# Mutating a minibinder against a bacterial Rrf2 regulator

We start with a helical minibinder of 94 residues, which lays its first two helices against a bacterial Rrf2 family transcriptional regulator.

Here is the target: MRISTKIRYGARAMLELASRYGEGPVDLKEIAGKEDISLKYLEQVIIPLRTAGLVKSIRGSKGGYSLAKPPSEICLNDVVEILDGAIQLLECLRDPKECRKADLCVTREIWKEASEAIHKIFSSVTFEEMVNRKREKEGKTPPMYQI

And here is the starting binder: SKIKRLQDLYFAFISEATKKYANDPEFQAAYQRSFNKLNDILDYVHDNPGEGYSEELEALVNDFEDYLKDNLTKYVPEKKVDELMKEFKKIAYQ

Here is the predicted structure of the unmutated complex.
């Protein structure tokens, strides 16, 4: 199993929006610059998140994007499922020969257990918790030019 | 970064068509599929930092190029596909 580039940048964009929740709309150009990715790429990734009601756009000269609901109400798995659908079995999807015995094979049962464990972890982490973890890490690593 | 450069090339190539054909369902399906093939390449590049050329990367890049020529030249001139792929390969294989 791998985390796609689309999920990676989508989750990082969601984390940025969550960290600034309640501080007004965020310009996607600012997020794309911070993440060193194409603005057009980020715009494409944001569309399904907005359609699913996780992100809202705000019109006007001071417009931008914000979370449509509190970070405490959005888990990482919500983003993963919207961007790539259900979490896929690791080896069964990448090697069809291994998948041909999946209904009768003990290894299929282990892949299913691994997938369920991943789903549980992603469902247990909210964007509020991710913001807290981010801020804790920033507090432990002093800026190089703070003086 | 290599990823941002590849992204920028793709969107410079496709952006005019995304505006012109915004309401064309056949275009939107082809666009979605080409975007997914770009992501396959970006995933490989992310997982193999500093590798440059490999036969696996070339297979993904050739699949992407073949898809663009087969399905997007109805909307974007083949010359633009050729121009994209020339620069895309230079960056991807670095």
């Amino acid at each position: 199993m791998r985390i796609s580039t689309k999920i990676r940048y989508g989750a990082r964009a969601m984390l940025e929006l969550a960290s600034r929740y309640g501080e007004g709309p965020v310009d996607l150009k600012e997020i794309a610059g911070k993440e060193d990715i194409s603005l057009k790429y980020l715009e494409q990734v944001i569309i399904p998140l907005r359609t699913a009601g996780l992100v809202k756009s705000i019109r006007g000269s001071k417009g931008g994007y914000s979370l449509a609901k509190p970070p405490s109400e959005i888990c990482l798995n919500d983003v993963v499922e919207i961007l790539d659908g259900a979490i896929q079995l690791l080896e069964c999807l990448r090697d069809p020969k291994e998948c041909r015995k999946a209904d009768l094979c003990v290894t299929r049962e282990i892949w299913k257990e691994a997938s369920e464990a991943i789903h549980k972890i992603f469902s247990s982490v909210t964007f509020e918790e991710m913001v807290n973890r981010k801020r804790e890490k920033e507090g432990k690593t002093p800026p190089m030019y703070q003086i | 970064s290599k990823i941002k450069r590849l992204q920028d090339l793709y969107f410079a190539f496709i952006s005019e068509a995304t505006k012109k054909y915004a309401n064309d369902p056949e275009f939107q399906a082809a666009y979605q599929r080409s975007f997914n093939k770009l992501n396959d390449i970006l995933d490989y590049v992310h997982d193999n930092p500093g590798e440059g050329y490999s036969e696996e990367l070339e297979a993904l890049v050739n699949d992407f190029e073949d898809y663009l020529k087969d399905n997007l030249t109805k909307y974007v001139p083949e010359k633009k596909v050729d121009e994209l792929m020339k620069e895309f390969k230079k960056i991807a294989y670095q």

Every structure and binding effect we discuss is computed, not measured.

At the binder's tip, Ser1 hydrogen-bonds to target Asp36. Helix 1 then runs Lys4, Gln7 and Phe11 along the target's Asp36 to Ser38 loop and on to its Lys40 and Tyr41. Binder helix 2 stretches from target Gln44, across Tyr41, to the target's N-terminal Arg2, Thr5 and Arg8. Each candidate is made from the best design so far, which we call the template, and is compared with it.

## 1. D43K

With D43K, predicted affinity is far lower. Binder Asp43, on helix 2, forms a salt bridge with target Arg2 and hydrogen-bonds to the backbone and side chain of target Thr5. Lysine reverses the charge and probably suits neither partner, though this candidate cannot be placed reliably enough to check.

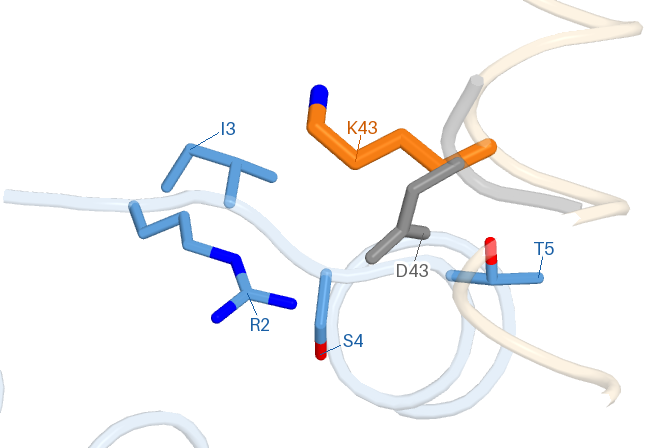
D43K beside target Arg2, Ser4 and Thr5, with the old side chain gray, the new one orange and target residues blue. These views use one predicted model apiece and draw its polar contacts as dashes; the text goes by what most predictions agree on, which may be fewer bonds.

## 2. I3N/N39H

I3N/N39H is a much poorer predicted binder. In the template, Ile3 only grazes target Tyr9, while Asn39 hydrogen-bonds to target Tyr41. A bulkier histidine may not fit there, but without a dependable structure we cannot blame either mutation.

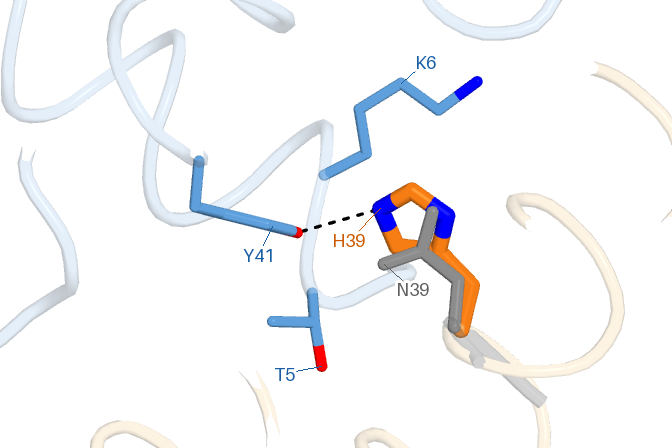
N39H with target Thr5, Lys6 and Tyr41.

## 3. S15D

S15D is predicted to be helpful. Serine at this helix 1 position has no lasting contact, whereas aspartate forms a salt bridge with target Lys40, the likely source of the gain. Elsewhere, binder Asn39 now reaches target Lys6, and binder His46 touches target Thr5 and hydrogen-bonds to Tyr9. This becomes our template.

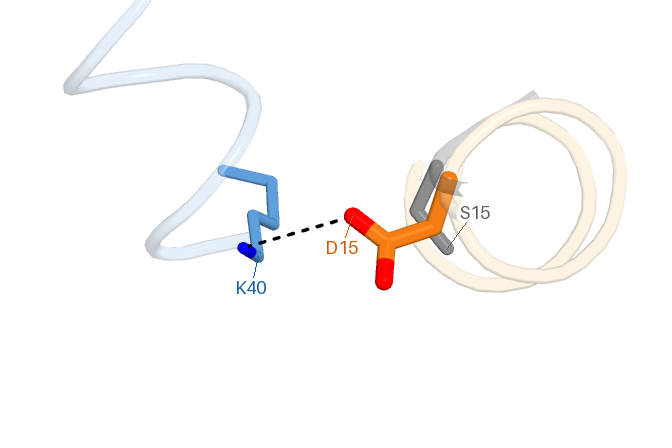
S15D next to target Lys40.

## 4. Y31F/D66S

Y31F/D66S comes out ahead in the prediction. Binder residue 31 loses its hydroxyl and its hydrogen bond to target Gln44, but the ring still rests there. Residue 66, on helix 3, makes no steady target contact in either form, and binder Lys19 now sits near the like-charged target Lys40. These contacts do not explain the gain. Both mutations carry forward.

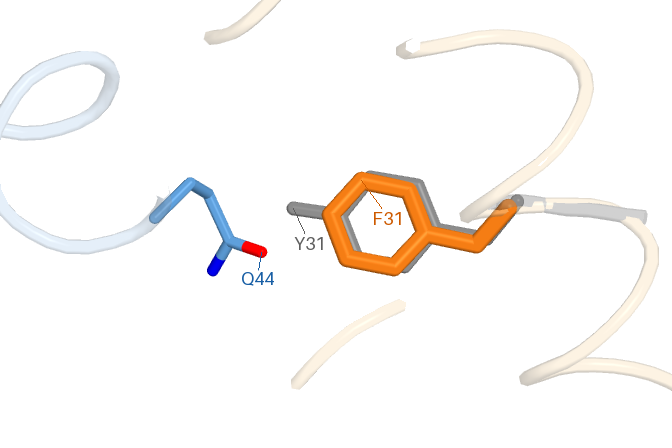
Y31F alongside target Gln44.

## 5. Q7M/Y44W

With Q7M/Y44W, the modelled interaction gets stronger. Binder Met7 gives up glutamine's hydrogen bond to the target Ser38 backbone, stays against Ile37, Ser38 and Tyr41, and adds target Tyr9. A flexible, nonpolar chain plausibly suits these largely hydrophobic neighbours. Binder Trp44 loses tyrosine's faint contact with target Arg2, so Met7 looks the likelier contributor, although it is not tested alone. We keep both.

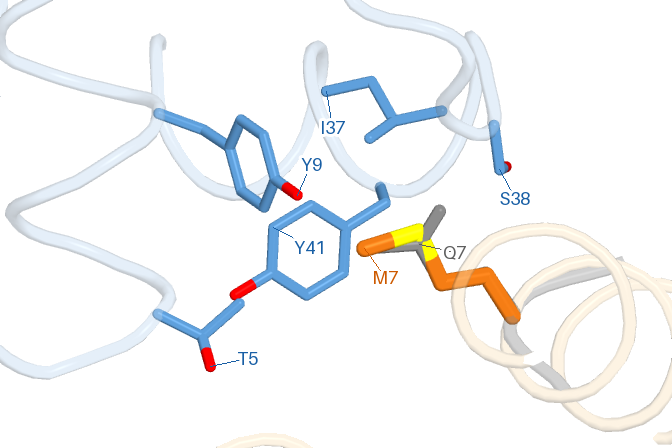
Q7M among target Tyr9, Ile37, Ser38 and Tyr41.

## 6. M7F/D47A

M7F/D47A comes out far behind in the prediction. Its placement is uncertain, so we reason from the template. A rigid ring may not fit where binder Met7 nestles, and alanine cannot keep binder Asp47's salt bridge to target Arg2. Either could be responsible.

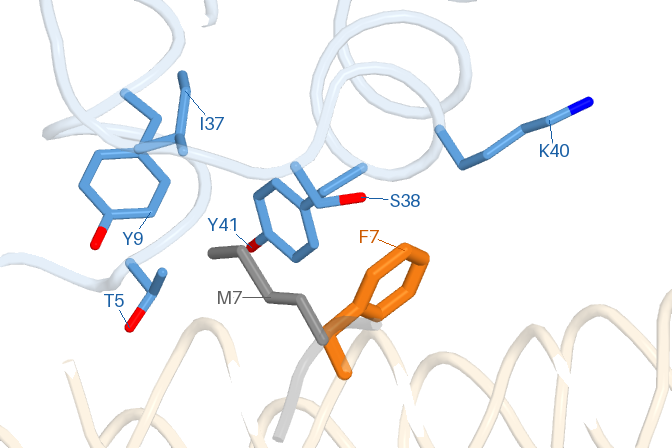
M7F with target Tyr9, Ile37, Ser38 and Tyr41.

## 7. F35I

F35I is predicted to be harmful. On helix 2, binder Phe35 spans target Lys6, Tyr41 and Gln44, while isoleucine reaches only Gln44. Binder Asn39 also loses touch with target Lys6, and binder Leu42 with target Tyr41. Binder Asp43 regains a salt bridge to target Arg2 that the template lacks, but apparently this cannot replace the ring's broad coverage.

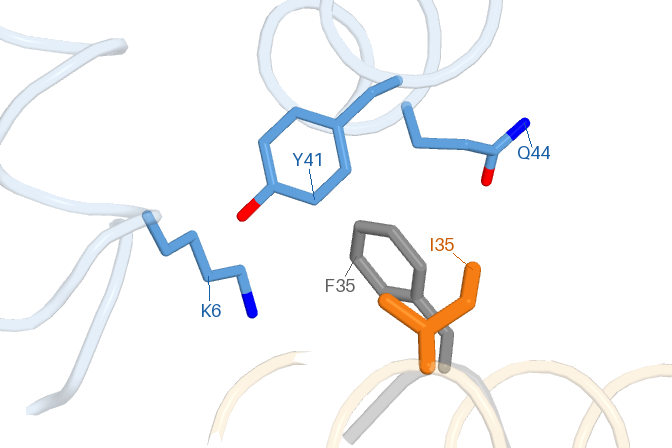
F35I facing target Lys6, Tyr41 and Gln44.

## 8. D15W/H46M

For D15W/H46M, predicted affinity is lower. Binder Trp15 leans against target Lys40 but cannot form aspartate's salt bridge. Binder Met46 still meets target Thr5 and Arg8, yet loses histidine's contact and hydrogen bond with target Tyr9. Both mutations leave simple packing where there was a polar interaction, which may explain the decline.

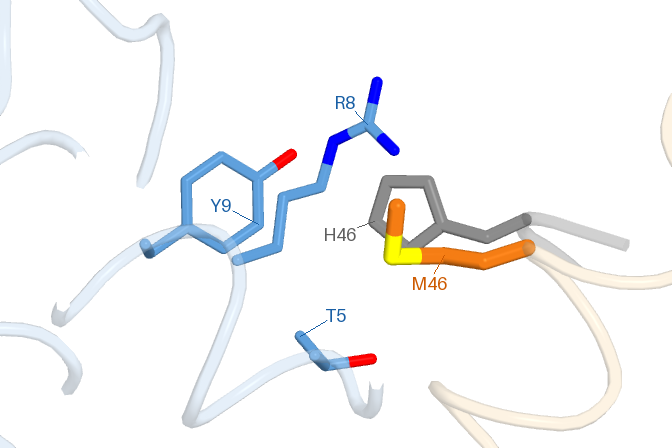
H46M near target Thr5, Arg8 and Tyr9.

## 9. D43H

D43H makes the modelled interaction much weaker. The binder's backbone still bonds to target Thr5, but aspartate's side-chain hydrogen bonds to that residue vanish. Histidine instead meets target Arg2 and the Ile3 backbone. New links from binder Asn36 to target Lys6 and binder Asp40 to target Arg2 fail to compensate. Thr5 begins a target helix, where exposed backbone amides generally welcome a small, negative hydrogen-bond acceptor, and that may be aspartate's advantage.

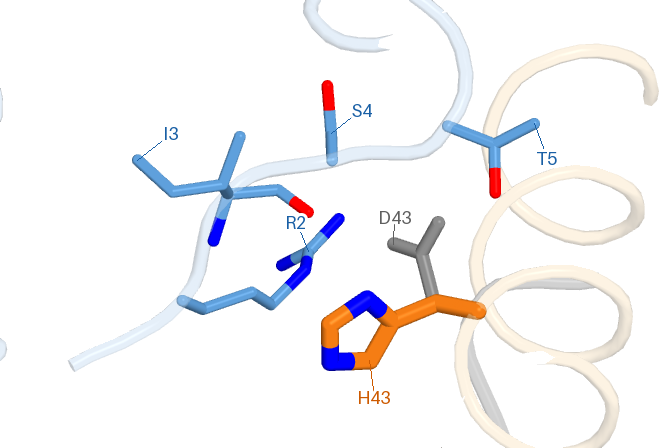
D43H with target Arg2, Ile3, Ser4 and Thr5.

## 10. K19V/F35V

K19V/F35V gives a far poorer predicted binder. Removing binder Lys19 should ease repulsion from target Lys40, but neither valine keeps a steady contact, and binder Asn39 slips away from target Lys6. Recall isoleucine at position 35: the still smaller valine covers even less, so losing the ring is probably the main cost.

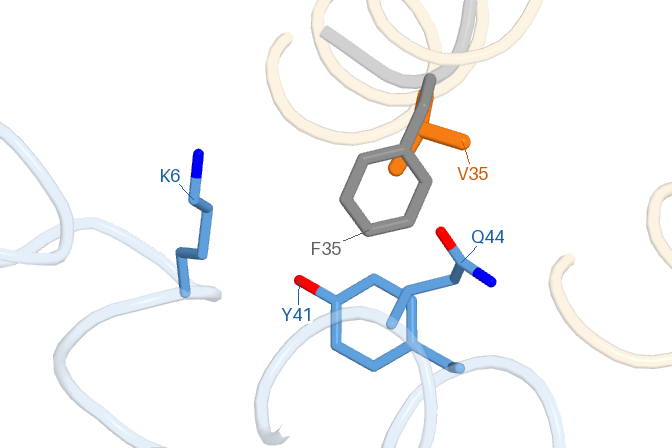
F35V opposite target Lys6, Tyr41 and Gln44.

## 11. S1N

S1N is predicted to be harmless, leaving things about level. Binder Ser1 already hydrogen-bonds to target Asp36. Asparagine does too, and adds packing and a bond to that residue's backbone. Perhaps extra contacts count for little at an exposed chain end. The template keeps serine.

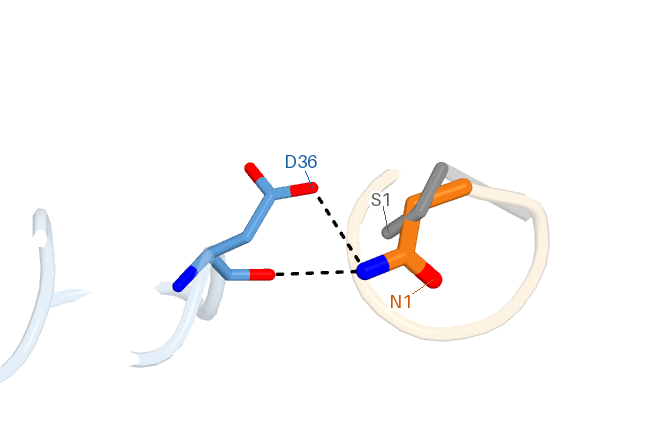
S1N beside target Asp36.

## 12. D8Y/D43G

With D8Y/D43G, predicted affinity is much lower. No trustworthy arrangement emerges. In the template, Asp8 merely brushes target Ser38, whereas Asp43 holds target Thr5. Glycine removes that side chain and tends to loosen helices, making it the stronger suspect, though the tyrosine may contribute.

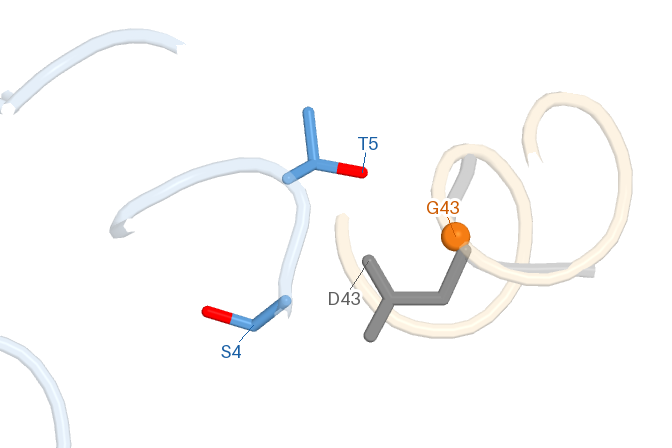
D43G with target Ser4 and Thr5, the candidate overlaid on the template's pose.

## 13. M7Q/S66D

M7Q/S66D, which restores two starting residues, comes out behind in the prediction. Binder Gln7 recovers its hydrogen bond to the target Ser38 backbone but loses target Tyr9, while binder residue 66 still has no stable partner on the target. This suggests that nonpolar packing at position 7 outweighs the hydrogen bond, although an indirect effect of residue 66 remains possible.

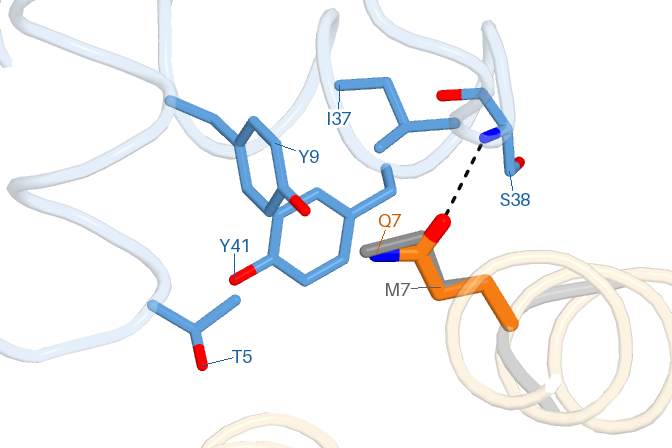
M7Q amid target Tyr9, Ile37, Ser38 and Tyr41.

## 14. M7F/N39Q

M7F/N39Q is predicted to be very harmful. The complex is too uncertain to read new contacts from. Glutamine's extra carbon could misalign the hydrogen bond that binder Asn39 makes to target Tyr41. Phenylalanine at position 7 again accompanies a large loss, which hints at crowding, but again it does not come alone.

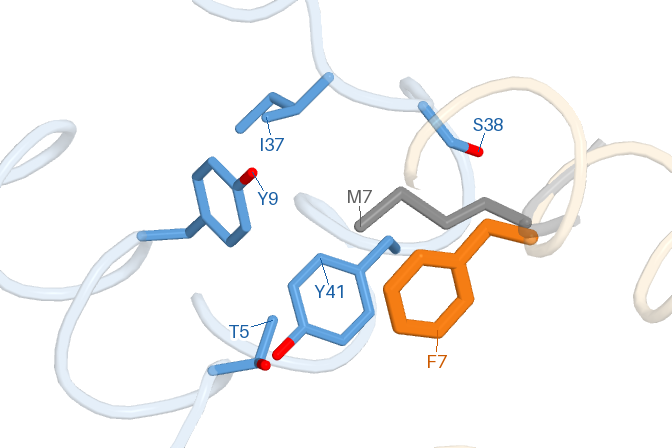
M7F near target Thr5, Tyr9, Ile37 and Tyr41.

## 15. N39E/L42E

With N39E/L42E, the modelled interaction gets far weaker. In the template, Asn39 and Leu42 both lie against target Tyr41, with Leu42 also touching target Thr5. Burying two neighbouring negative charges there would probably be costly, even with target Lys6 nearby, but we have no reliable structure to confirm it.

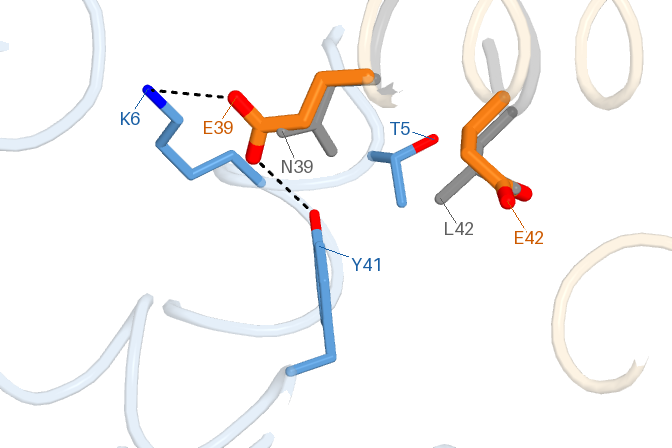
N39E/L42E with target Thr5, Lys6 and Tyr41.

## 16. D43Q/H46W

D43Q/H46W is a poorer predicted binder. Binder Gln43 preserves the hydrogen bonds to target Thr5, but lacks the charge and the contact with target Ser4. Binder Trp46 retains only target Arg8, losing Thr5 and Tyr9, while binder Asn36 gains a hydrogen bond to target Lys6. Keeping the Thr5 bonds may be why this loss is milder than the others involving position 43.

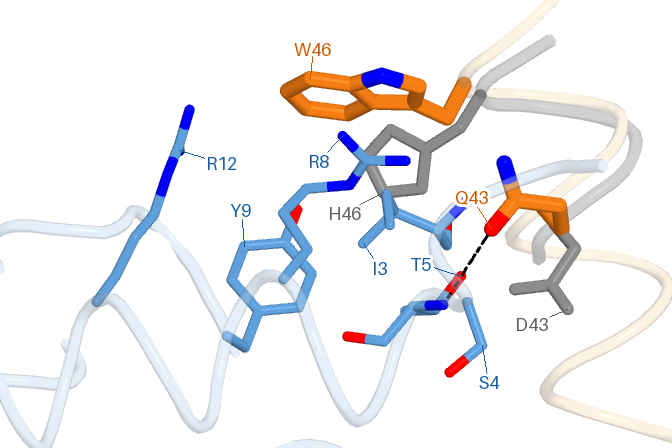
D43Q/H46W beside target Ser4, Thr5, Arg8 and Tyr9.

## What this target wants

The best design is candidate 5, carrying Q7M/S15D/Y31F/Y44W/D66S, and it is a far better predicted binder than the start.

Here is its sequence: SKIKRLMDLYFAFIDEATKKYANDPEFQAAFQRSFNKLNDILDWVHDNPGEGYSEELEALVNDFESYLKDNLTKYVPEKKVDELMKEFKKIAYQ

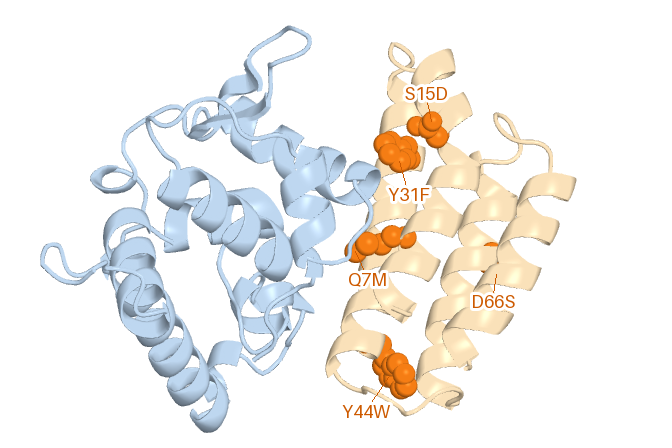
The whole final complex, target pale blue and binder pale orange, with side chains that differ from the start as orange spheres.

Its interface is modelled with confidence and centres on target Tyr41, surrounded by binder Met7, Phe11, Phe35, Asn39 and Leu42. Here the predictions favor a flexible, nonpolar chain at position 7 and a broad aromatic ring at 35. They also support a compact amide at 39 and a hydrophobic residue at 42, though the evidence for 7, 39 and 42 comes from paired mutations.

Around that centre, they favor matched polar partners on the binder: Asp43 for target Thr5, Asp15 for target Lys40 and, less certainly, His46 for target Tyr9 and Asp47 for target Arg2.

They argue against replacing binder Asp43 or shrinking Phe35 and, more tentatively, against a rigid ring at position 7 or acidic side chains at 39 and 42.